The target is a DUF4329 domain-containing protein from Rhodobacterales.

Target sequence: MRMLGLLLGLLVLVSPVQASDAQVEALAKQLLRELQAKSIKGNREYCGLIGRRPDGSLVSTRVARGQKAQCRYPLPDPRTVVVASFHTHGAFLKRYDNEVPSLFDVLNDMTAQSDGYVSTPGGRFWHIDGETGTIRLLCGPKCLPWDPRYVDGATGFIAGKYTLQELKARQ

Starting binder sequence: MKFISKEDMEFLFEFAKELIEKNYPGKEIKASEFQKMLFKDKKKTFEKLSEKSKKRFEKLAKKYGPEILFKVLVIIFELL

Modelled complex:
């Protein structure tokens, strides 16, 4: 009886296999890495969505070409569940604070109830938690391809983490 | 899923401020009171907004869907 109860308890803890948050992050990082050069050269955002298929595998949308400071996301495949957004922040500008996700980037991911990933001209790679609005620096600067005009510290200190309120106060 | 543009997000911040001022002038309100204005008393509370704000909000509701606008307004309140 005791051994059978332990086995049943272990079986209850087993969940269906789906692509992990680490796999979503890895796909977002690779997509953003590939987009950095043209995003910087043209000073334009590029954006897309990562969805999970019914079988648990990941797929990205096509990548939309945006503008200097915004990007209209493509429509996802209705057969997928959107699990993350990704976008680039264009070129380095000393007086434009684009080394950190904007408040509006975070608000959009929170409204969508999904995570976001942002690459910056300095080669930073950020995670946006769509549930809490917390952003975390995953790597950088110079982790991803970066703008050769990048000057470290040009917009002041950049922390590795911001809550939604801290981000509001910074902007 | 349709992400809100920068210009439309700026409008939604001003919309939330106007909604509060027109219905609770000079007062601090709780999240529960703001949500009541959006979900339970919308007809009464939105009627007090300027015609420009009401018309712009209606355009945005067609563009993004009303559910998305209400979700973001709830979040915006926490930032005011």
């Amino acid at each position: 009886m005791r051994m059978l109860g332990l086995l049943l308890g272990l079986l209850v803890l087993v969940s269906p296999v789906q692509a992990s948050d680490a796999q979503v992050e890895a796909l977002a990082k690779q997509l953003l890495r590939e987009l950095q050069a043209k995003s910087i050269k043209g000073n334009r955002e590029y954006c897309g969505l990562i969805g999970r298929r019914p079988d648990g595998s990941l797929v990205s949308t096509r990548v939309a070409r945006g503008q200097k400071a915004q990007c209209r996301y493509p429509l996802p495949d209705p057969r997928t569940v959107v699990v993350a957004s990704f976008h680039t922040h264009g070129a380095f500008l000393k007086r434009y604070d684009n080394e950190v996700p904007s408040l509006f980037d975070v608000l959009n991911d929170m409204t969508a109830q999904s995570d976001g990933y942002v690459s910056t001209p300095g080669g930073r790679f950020w995670h946006i938690d769509g549930e809490t609005g917390t952003i975390r620096l995953l790597c950088g600067p110079k982790c991803l391809p970066w703008d050769p005009r990048y000057v470290d510290g040009a917009t002041g200190f950049i922390a590795g983490k911001y809550t939604l309120q801290e981000l509001k106060a910074r902007q | 899923m349709k992400f809100i543009s920068k210009e439309d997000m700026e409008f939604l911040f001003e919309f939330a401020k106007e909604l509060i001022e027109k219905n609770y002038p000079g007062k601090e309100i709780k999240a529960s009171e703001f949500q009541k204005m959006l979900f339970k008393d919308k007809k009464k509370t939105f009627e007090k907004l300027s015609e420009k704000s009401k018309k712009r909000f209606e355009k945005l509701a067609k563009k993004y869907g009303p559910e998305i606008l209400f979700k973001v307004l709830v979040i915006i309140f926490e930032l005011l």

All structures and binding effects described here are computed, not measured.

## Variant 1: I4L+E10Q+E78I

In the starting binder, I4 and E78 form backbone hydrogen bonds to target N108 and Q165 respectively, and E10 rests against target F104. If the binder takes on I4L+E10Q+E78I, its engagement with the target will likely be impaired, so the start remains the running best.

Both backbone bonds survive, but Q10 only grazes target F104. That loosened contact may contribute, though the substitutions cannot be separated.

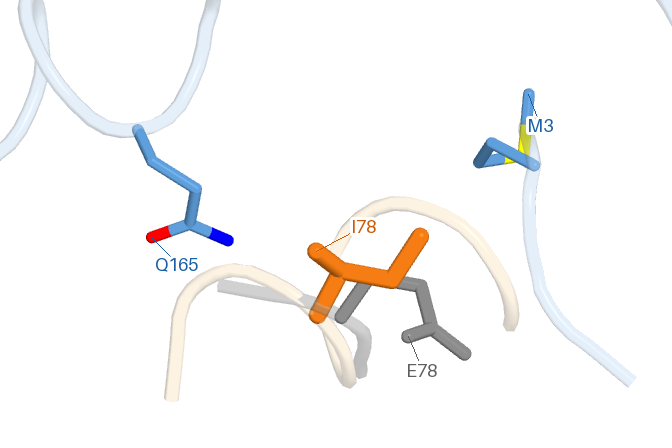
Binder E78I beside target M3 and Q165, with the old side chain in gray, the new one in orange and target residues in blue. In every panel, a dashed line is a polar contact in that particular model; the text follows the consensus of the predictions, so the two can differ.

## Variant 2: S5A+F13M

Binder S5 brushes target Q70, while F13 lies against target F104 and L107. With S5A+F13M, the predicted association seems to deteriorate, and neither substitution is kept.

A5 skims target R72, and M13 keeps target F104 but loses L107. A flexible methionine probably covers this hydrophobic patch less well than a broad aromatic ring.

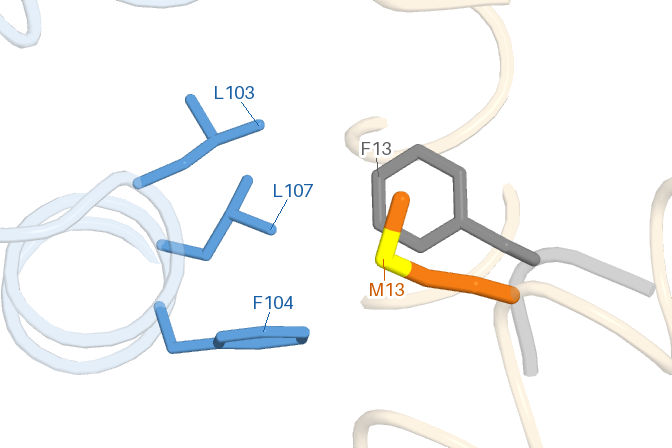
Binder F13M with target L103, F104 and L107.

## Variant 3: K2H+F3L+E78F

Binder K2 has no stable partner, F3 nestles among target Y73, S85, N108 and A112, and the E78 backbone bonds to target Q165. Against the running best, the K2H+F3L+E78F variant is predicted to bind much more weakly and is dropped.

H2 brushes target L75, L3 retains only Y73 and N108, and F78 keeps the backbone bond. Reduced loop packing or loss of the glutamate could matter, but neither is isolated.

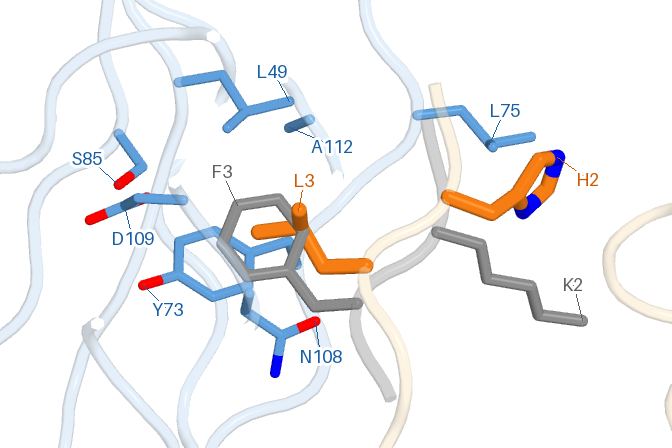
Binder F3L and K2H near target Y73, L75, S85, N108 and A112.

## Variant 4: F3H+E7S+V72A

Binder F3 occupies the site around target Y73, E7 in helix 1 has no lasting contact, and V72 in helix 5 grazes target T111. If the binder takes on F3H+E7S+V72A, its engagement will likely be preserved. The running best is unchanged.

H3 gives up target S85 and A112 but keeps Y73 and N108, adding a hydrogen bond to the latter that may offset the lost packing. S7 and A72 behave like their predecessors.

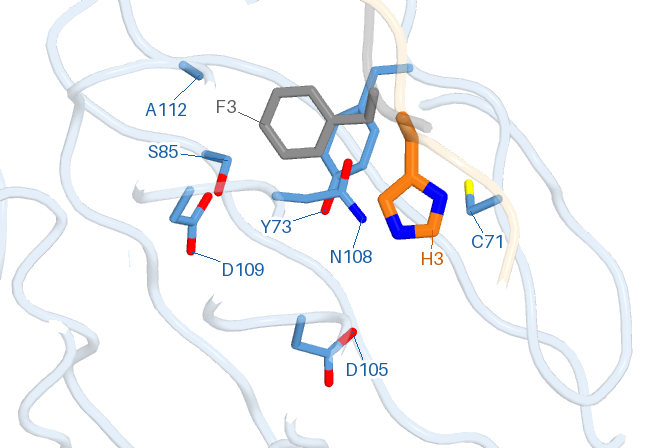
Binder F3H among target Y73, S85, N108 and A112.

## Variant 5: M1L+I4Q+E78Q

Binder M1 sits against target L49, V82 and A112, while the I4 and E78 backbones bond to target N108 and Q165. With M1L+I4Q+E78Q, the modelled association deteriorates, and the variant is set aside.

Q78 keeps its bond, but L1 and Q4 hardly reach the target and the pose shifts. Binder K2 takes over target Y73 and S85 from F3, and binder E10 leaves target F104. The original N-terminal residues may help hold the loop in register.

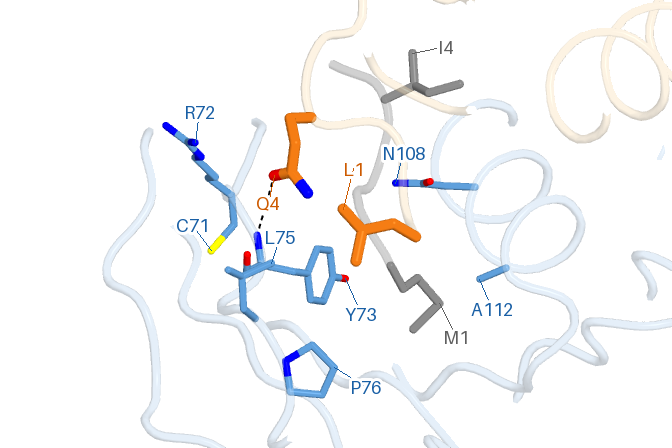
Binder M1L and I4Q near target R72, Y73, N108 and A112.

## Variant 6: F3Y+I68L+L79F

Binder F3 lies by target Y73, and I68 grazes target T111. Binder L79, late in helix 5, contacts target L103, L107, L164 and K168. Compared with the running best, F3Y+I68L+L79F is predicted to bind far more weakly and is not kept.

Y3 adds target L49 and D109, L68 loses contact, and F79 trades packing against target L103 and K168 for M110. The larger side chains at positions 3 and 79 may fit poorly despite their new neighbours.

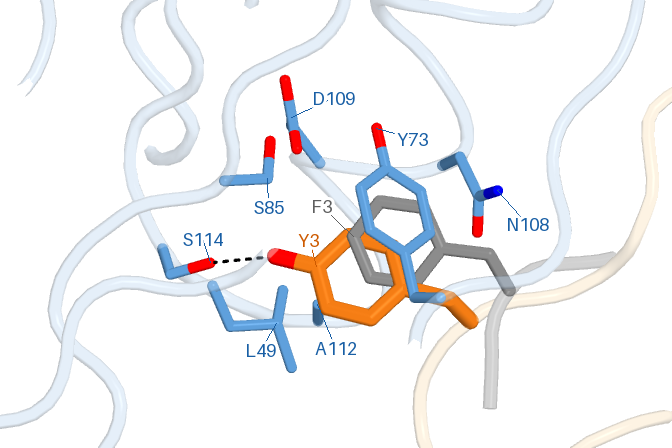
Binder F3Y among target L49, Y73, N108 and D109.

## Variant 7: K63L+I75F+L79F

Binder K63 in helix 4 has no regular partner, I75 meets target M110, and L79 lies in the patch around target L164. If the binder takes on K63L+I75F+L79F, its engagement will likely be severely impaired, so the start stays in place.

No reliable bound arrangement emerges, leaving no contacts to interpret. One possibility is that the added rings crowd the binding face of helix 5.

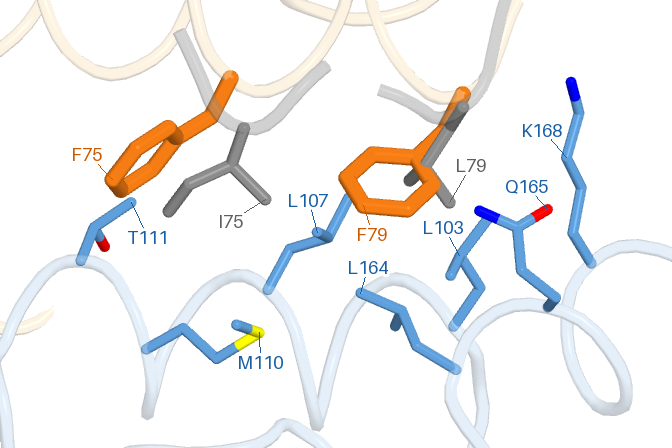
Binder L79F and I75F with target L107, M110, L164 and K168.

## Variant 8: M9Q+E10D+I68V

Binder M9 leans on target F104 and L107, E10 also meets F104, and I68 skims target T111. With M9Q+E10D+I68V, the computed association deteriorates sharply, and nothing is carried forward.

Q9 keeps its neighbours and hydrogen-bonds to target N108 and the F104 backbone. D10 and V68 make the same contacts as before, while binder L79 loses target L107. The new bonds may not repay the cost of burying a polar amide against a greasy surface.

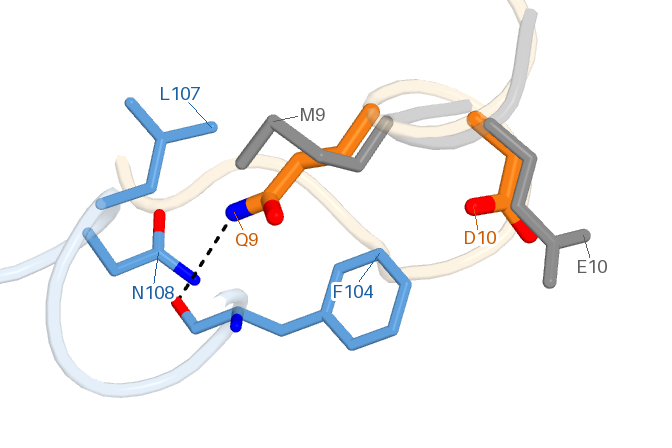
Binder M9Q and E10D beside target F104, L107 and N108.

## Variant 9: F13M+I75Y

Binder F13 covers target F104 and L107, and I75 touches target M110. Set against the running best, the F13M+I75Y variant is expected to bind more weakly and is discarded.

M13 has no persistent contact, and Y75 gains nothing beyond target M110. Both variants containing F13M lose packing there, which suggests the ring is useful, although neither changes it alone.

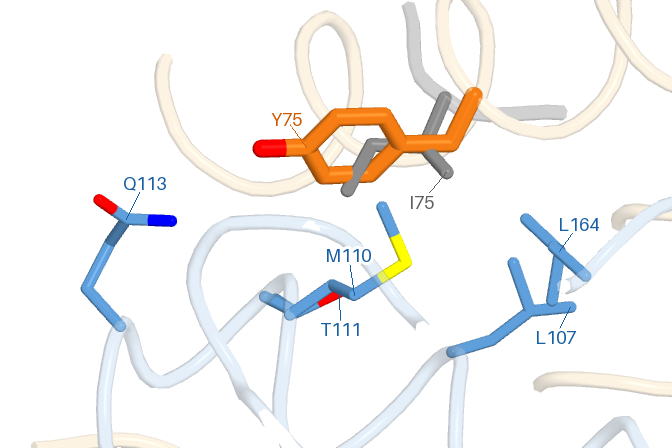
Binder I75Y near target L107, M110 and T111.

## Variant 10: I4N+M9Y

The backbone of binder I4 bonds to target N108, and M9 rests on target F104 and L107. If the binder takes on I4N+M9Y, its engagement will likely be weakened, so neither substitution is adopted.

N4 exchanges its backbone bond for packing against target R72. Y9 hydrogen-bonds to target L107, N108 and T111, but binder F3 comes away from target Y73, S85 and N108. Disruption of the loop plausibly outweighs the added bonds.

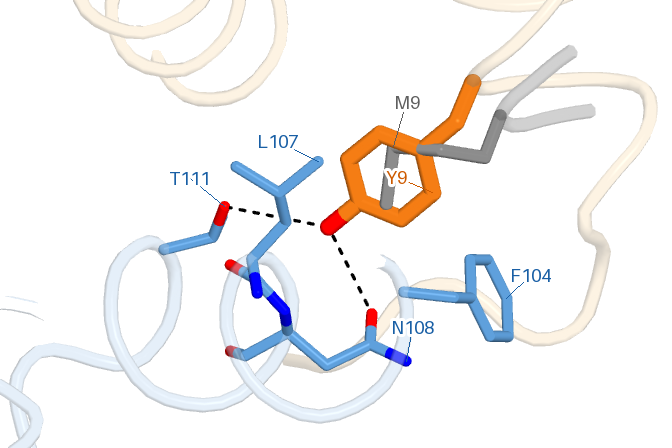
Binder M9Y with target F104, L107, N108 and T111.

## Variant 11: M9Y+E10W+I75V

Binder M9 and E10 share target F104, with M9 also reaching L107, and I75 lies against target M110. With M9Y+E10W+I75V, the predicted association seems to worsen, and the running best stands.

Y9 again hydrogen-bonds to target L107 and N108, W10 and V75 keep the old partners, and binder K6 gains a bond to the backbone of target A69. These contacts do not explain the decline.

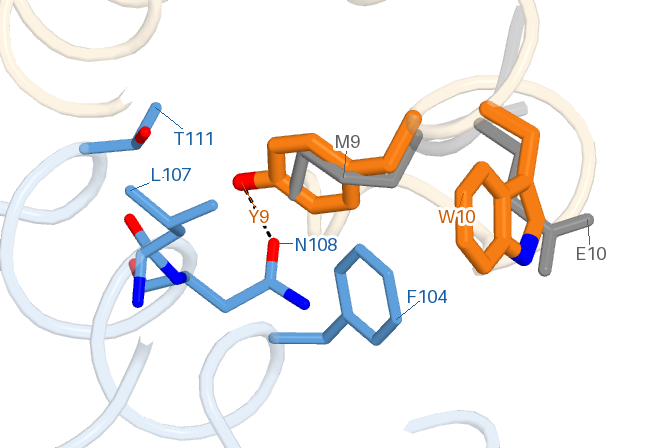
Binder M9Y and E10W beside target F104, L107 and N108.

## Variant 12: F3H+L79D

Binder F3 sits by target Y73 and N108, while L79 contacts target L103, L107, L164 and K168. Relative to the running best, F3H+L79D is predicted to bind much more weakly and is rejected.

The binder cannot be placed with confidence. Since F3H is tolerated in variant 4, suspicion falls on L79D, which would put a negative charge among the target's leucines.

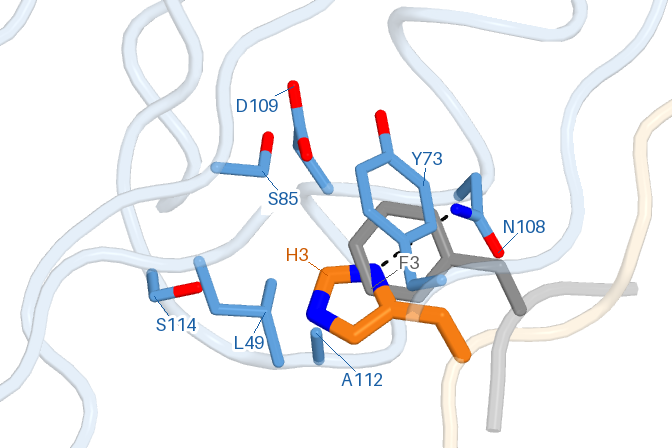
Binder F3H with target Y73, S85, N108 and A112.

## Variant 13: S5H+E10Q

Binder S5 lightly touches target Q70, and E10 lies against target F104. If the binder takes on S5H+E10Q, its engagement will likely be impaired, and the start remains the running best.

H5 packs against target R72 and hydrogen-bonds to it, while Q10 retains F104, so the contacts offer no clear cause. Every variant replacing binder E10 fares worse, hinting that the glutamate matters.

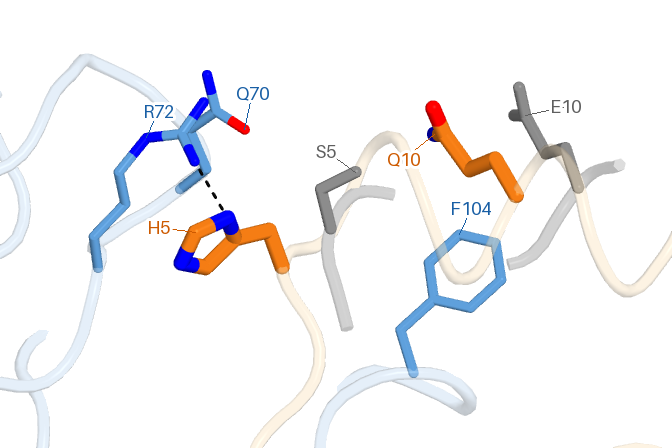
Binder E10Q and S5H near target Q70, R72 and F104.

## Variant 14: E7S+K63E

Neither E7 in binder helix 1 nor K63 in helix 4 has a consistent target contact. With E7S+K63E, the predicted association seems to improve. This variant becomes the running best, and both substitutions are carried forward.

S7 and E63 still lack stable partners, and the only gain is binder M1 against target T111. Longer-range electrostatics may be responsible, since a glutamate at position 63 should suit the nearby target R72 better than a lysine. A contribution from E7S cannot be excluded.

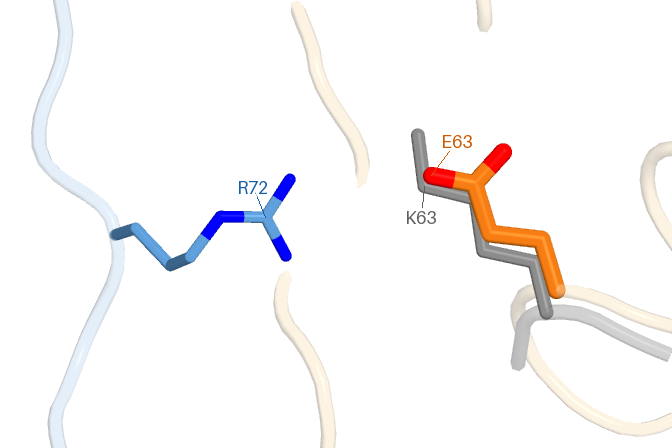
Binder K63E and target R72.

## Variant 15: F3Y+M9L+L79I

In the new running best, binder F3 contacts target Y73, S85 and N108, and M9 meets target F104 and L107. Binder L79 rests on target L103, L107, L164 and K168. By comparison, the F3Y+M9L+L79I variant is predicted to bind far more weakly and is dropped.

Y3 hydrogen-bonds to target D109 and S114, and binder E63 forms a salt bridge with target R72. However, binder L9, F13 and I79 all lose target L107. Uncovering that leucine, or burying the tyrosine hydroxyl, may cost more than the polar contacts return.

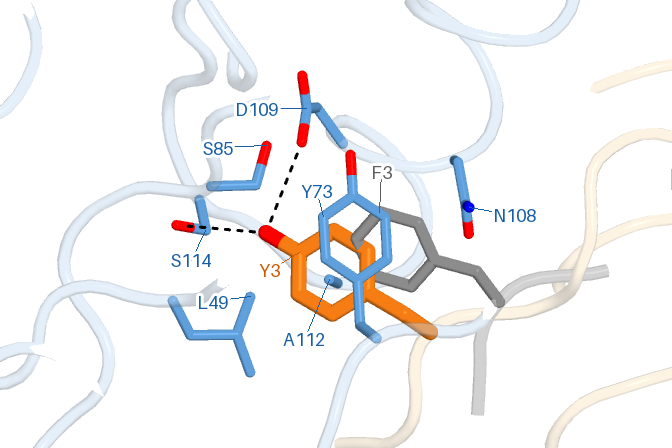
Binder F3Y among target Y73, N108, D109 and S114.

## Variant 16: F3L+S5L+I68S

Binder F3 lies against target Y73, S85 and N108, S5 now has no firm contact, and I68 rests on target T111. If the binder takes on F3L+S5L+I68S, its engagement will likely be about the same, so E7S+K63E remains the running best.

L3 contacts target L49, Y73, N108 and A112, L5 reaches target Q70 and R72, and S68 only skims T111. Binder K6 leaves target F104 for salt bridges with E45 and D105, while binder F13 and I75 lose target L107. Gains and losses appear to cancel.

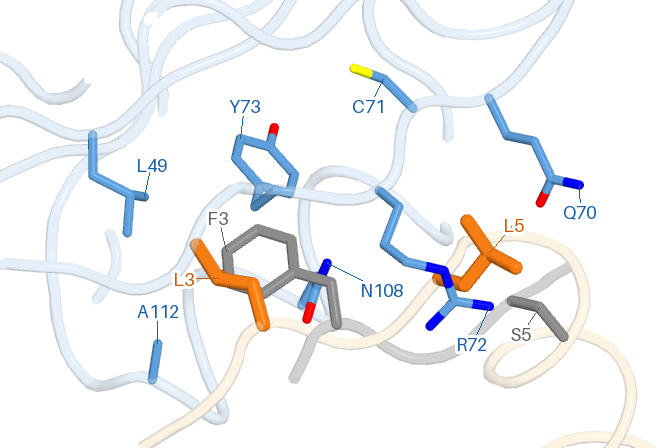
Binder F3L and S5L with target L49, Q70, R72, Y73 and N108.

## Variant 17: S5F+V72A+L79V

Binder S5 lacks a stable partner, V72 brushes target T111, and L79 contacts target L103, L107, L164 and K168. With S5F+V72A+L79V, the modelled association seems to improve, and all three substitutions join the running best.

F5 spreads across target Q70, C71 and R72, and A72 settles against T111. V79 gives up target L103 and L107 but adds a backbone bond to Q165. Binder F3 also gains target L49 and S114. The new ring probably covers unused loop surface, while smaller side chains may let helix 5 sit closer, though no single substitution can be credited.

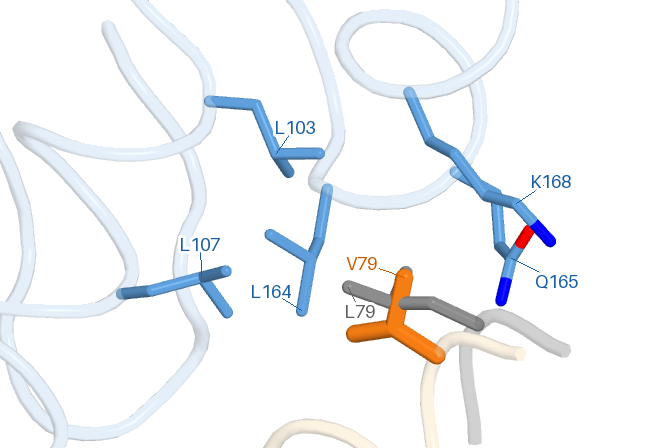
Binder L79V with target L103, L107, L164, Q165 and K168.

## The final design

The overall best is variant 17, which carries S5F+E7S+K63E+V72A+L79V relative to the start. It is predicted to bind far better than the starting binder, with a confidently modelled interface.

Final sequence: MKFIFKSDMEFLFEFAKELIEKNYPGKEIKASEFQKMLFKDKKKTFEKLSEKSKKRFEKLAKEYGPEILFKALVIIFEVL

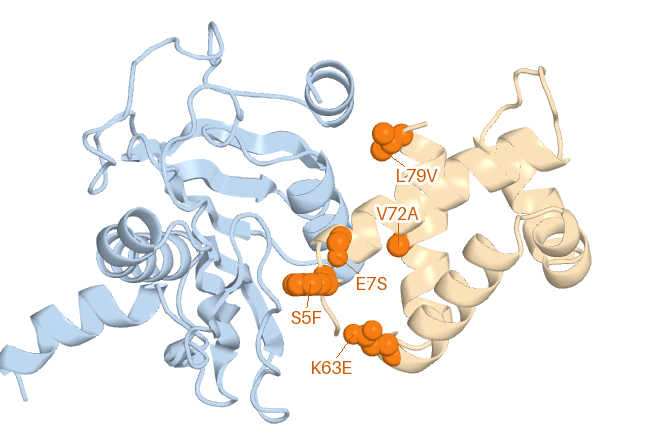
The final complex, with the target in pale blue, the binder in pale orange and side chains that differ from the start as orange spheres.

## What the target wants

Because substitutions always come in groups, preferences at single positions are inferences. In the binder's N-terminal loop, the predictions favor M1 against target V82 and A112, F3 in the site around target Y73, and I4 with its backbone bonded to target N108. Histidine or leucine can be tolerated at position 3, and a large hydrophobic residue at position 5 suits target Q70 to R72.

In helix 1, they favor keeping M9, E10 and F13 over the hydrophobic patch formed by target F104 and L107. Helix 5 does best with compact aliphatic residues: A72 on target T111, I75 on M110 and T111, and V79 on L164 and K168.

Complementary polar groups complete the final model. Binder K6 pairs with target E45 and D105, binder S7 bonds to target Q70, and binder E63 and Y64 engage target R72.

The predictions disfavor variants with aromatics at binder positions 75 or 79, aspartate or even isoleucine at 79, tyrosine at 3, or replacements for E78. They also argue against adding hydrogen bonds at the expense of hydrophobic fit or the register of the N-terminal loop.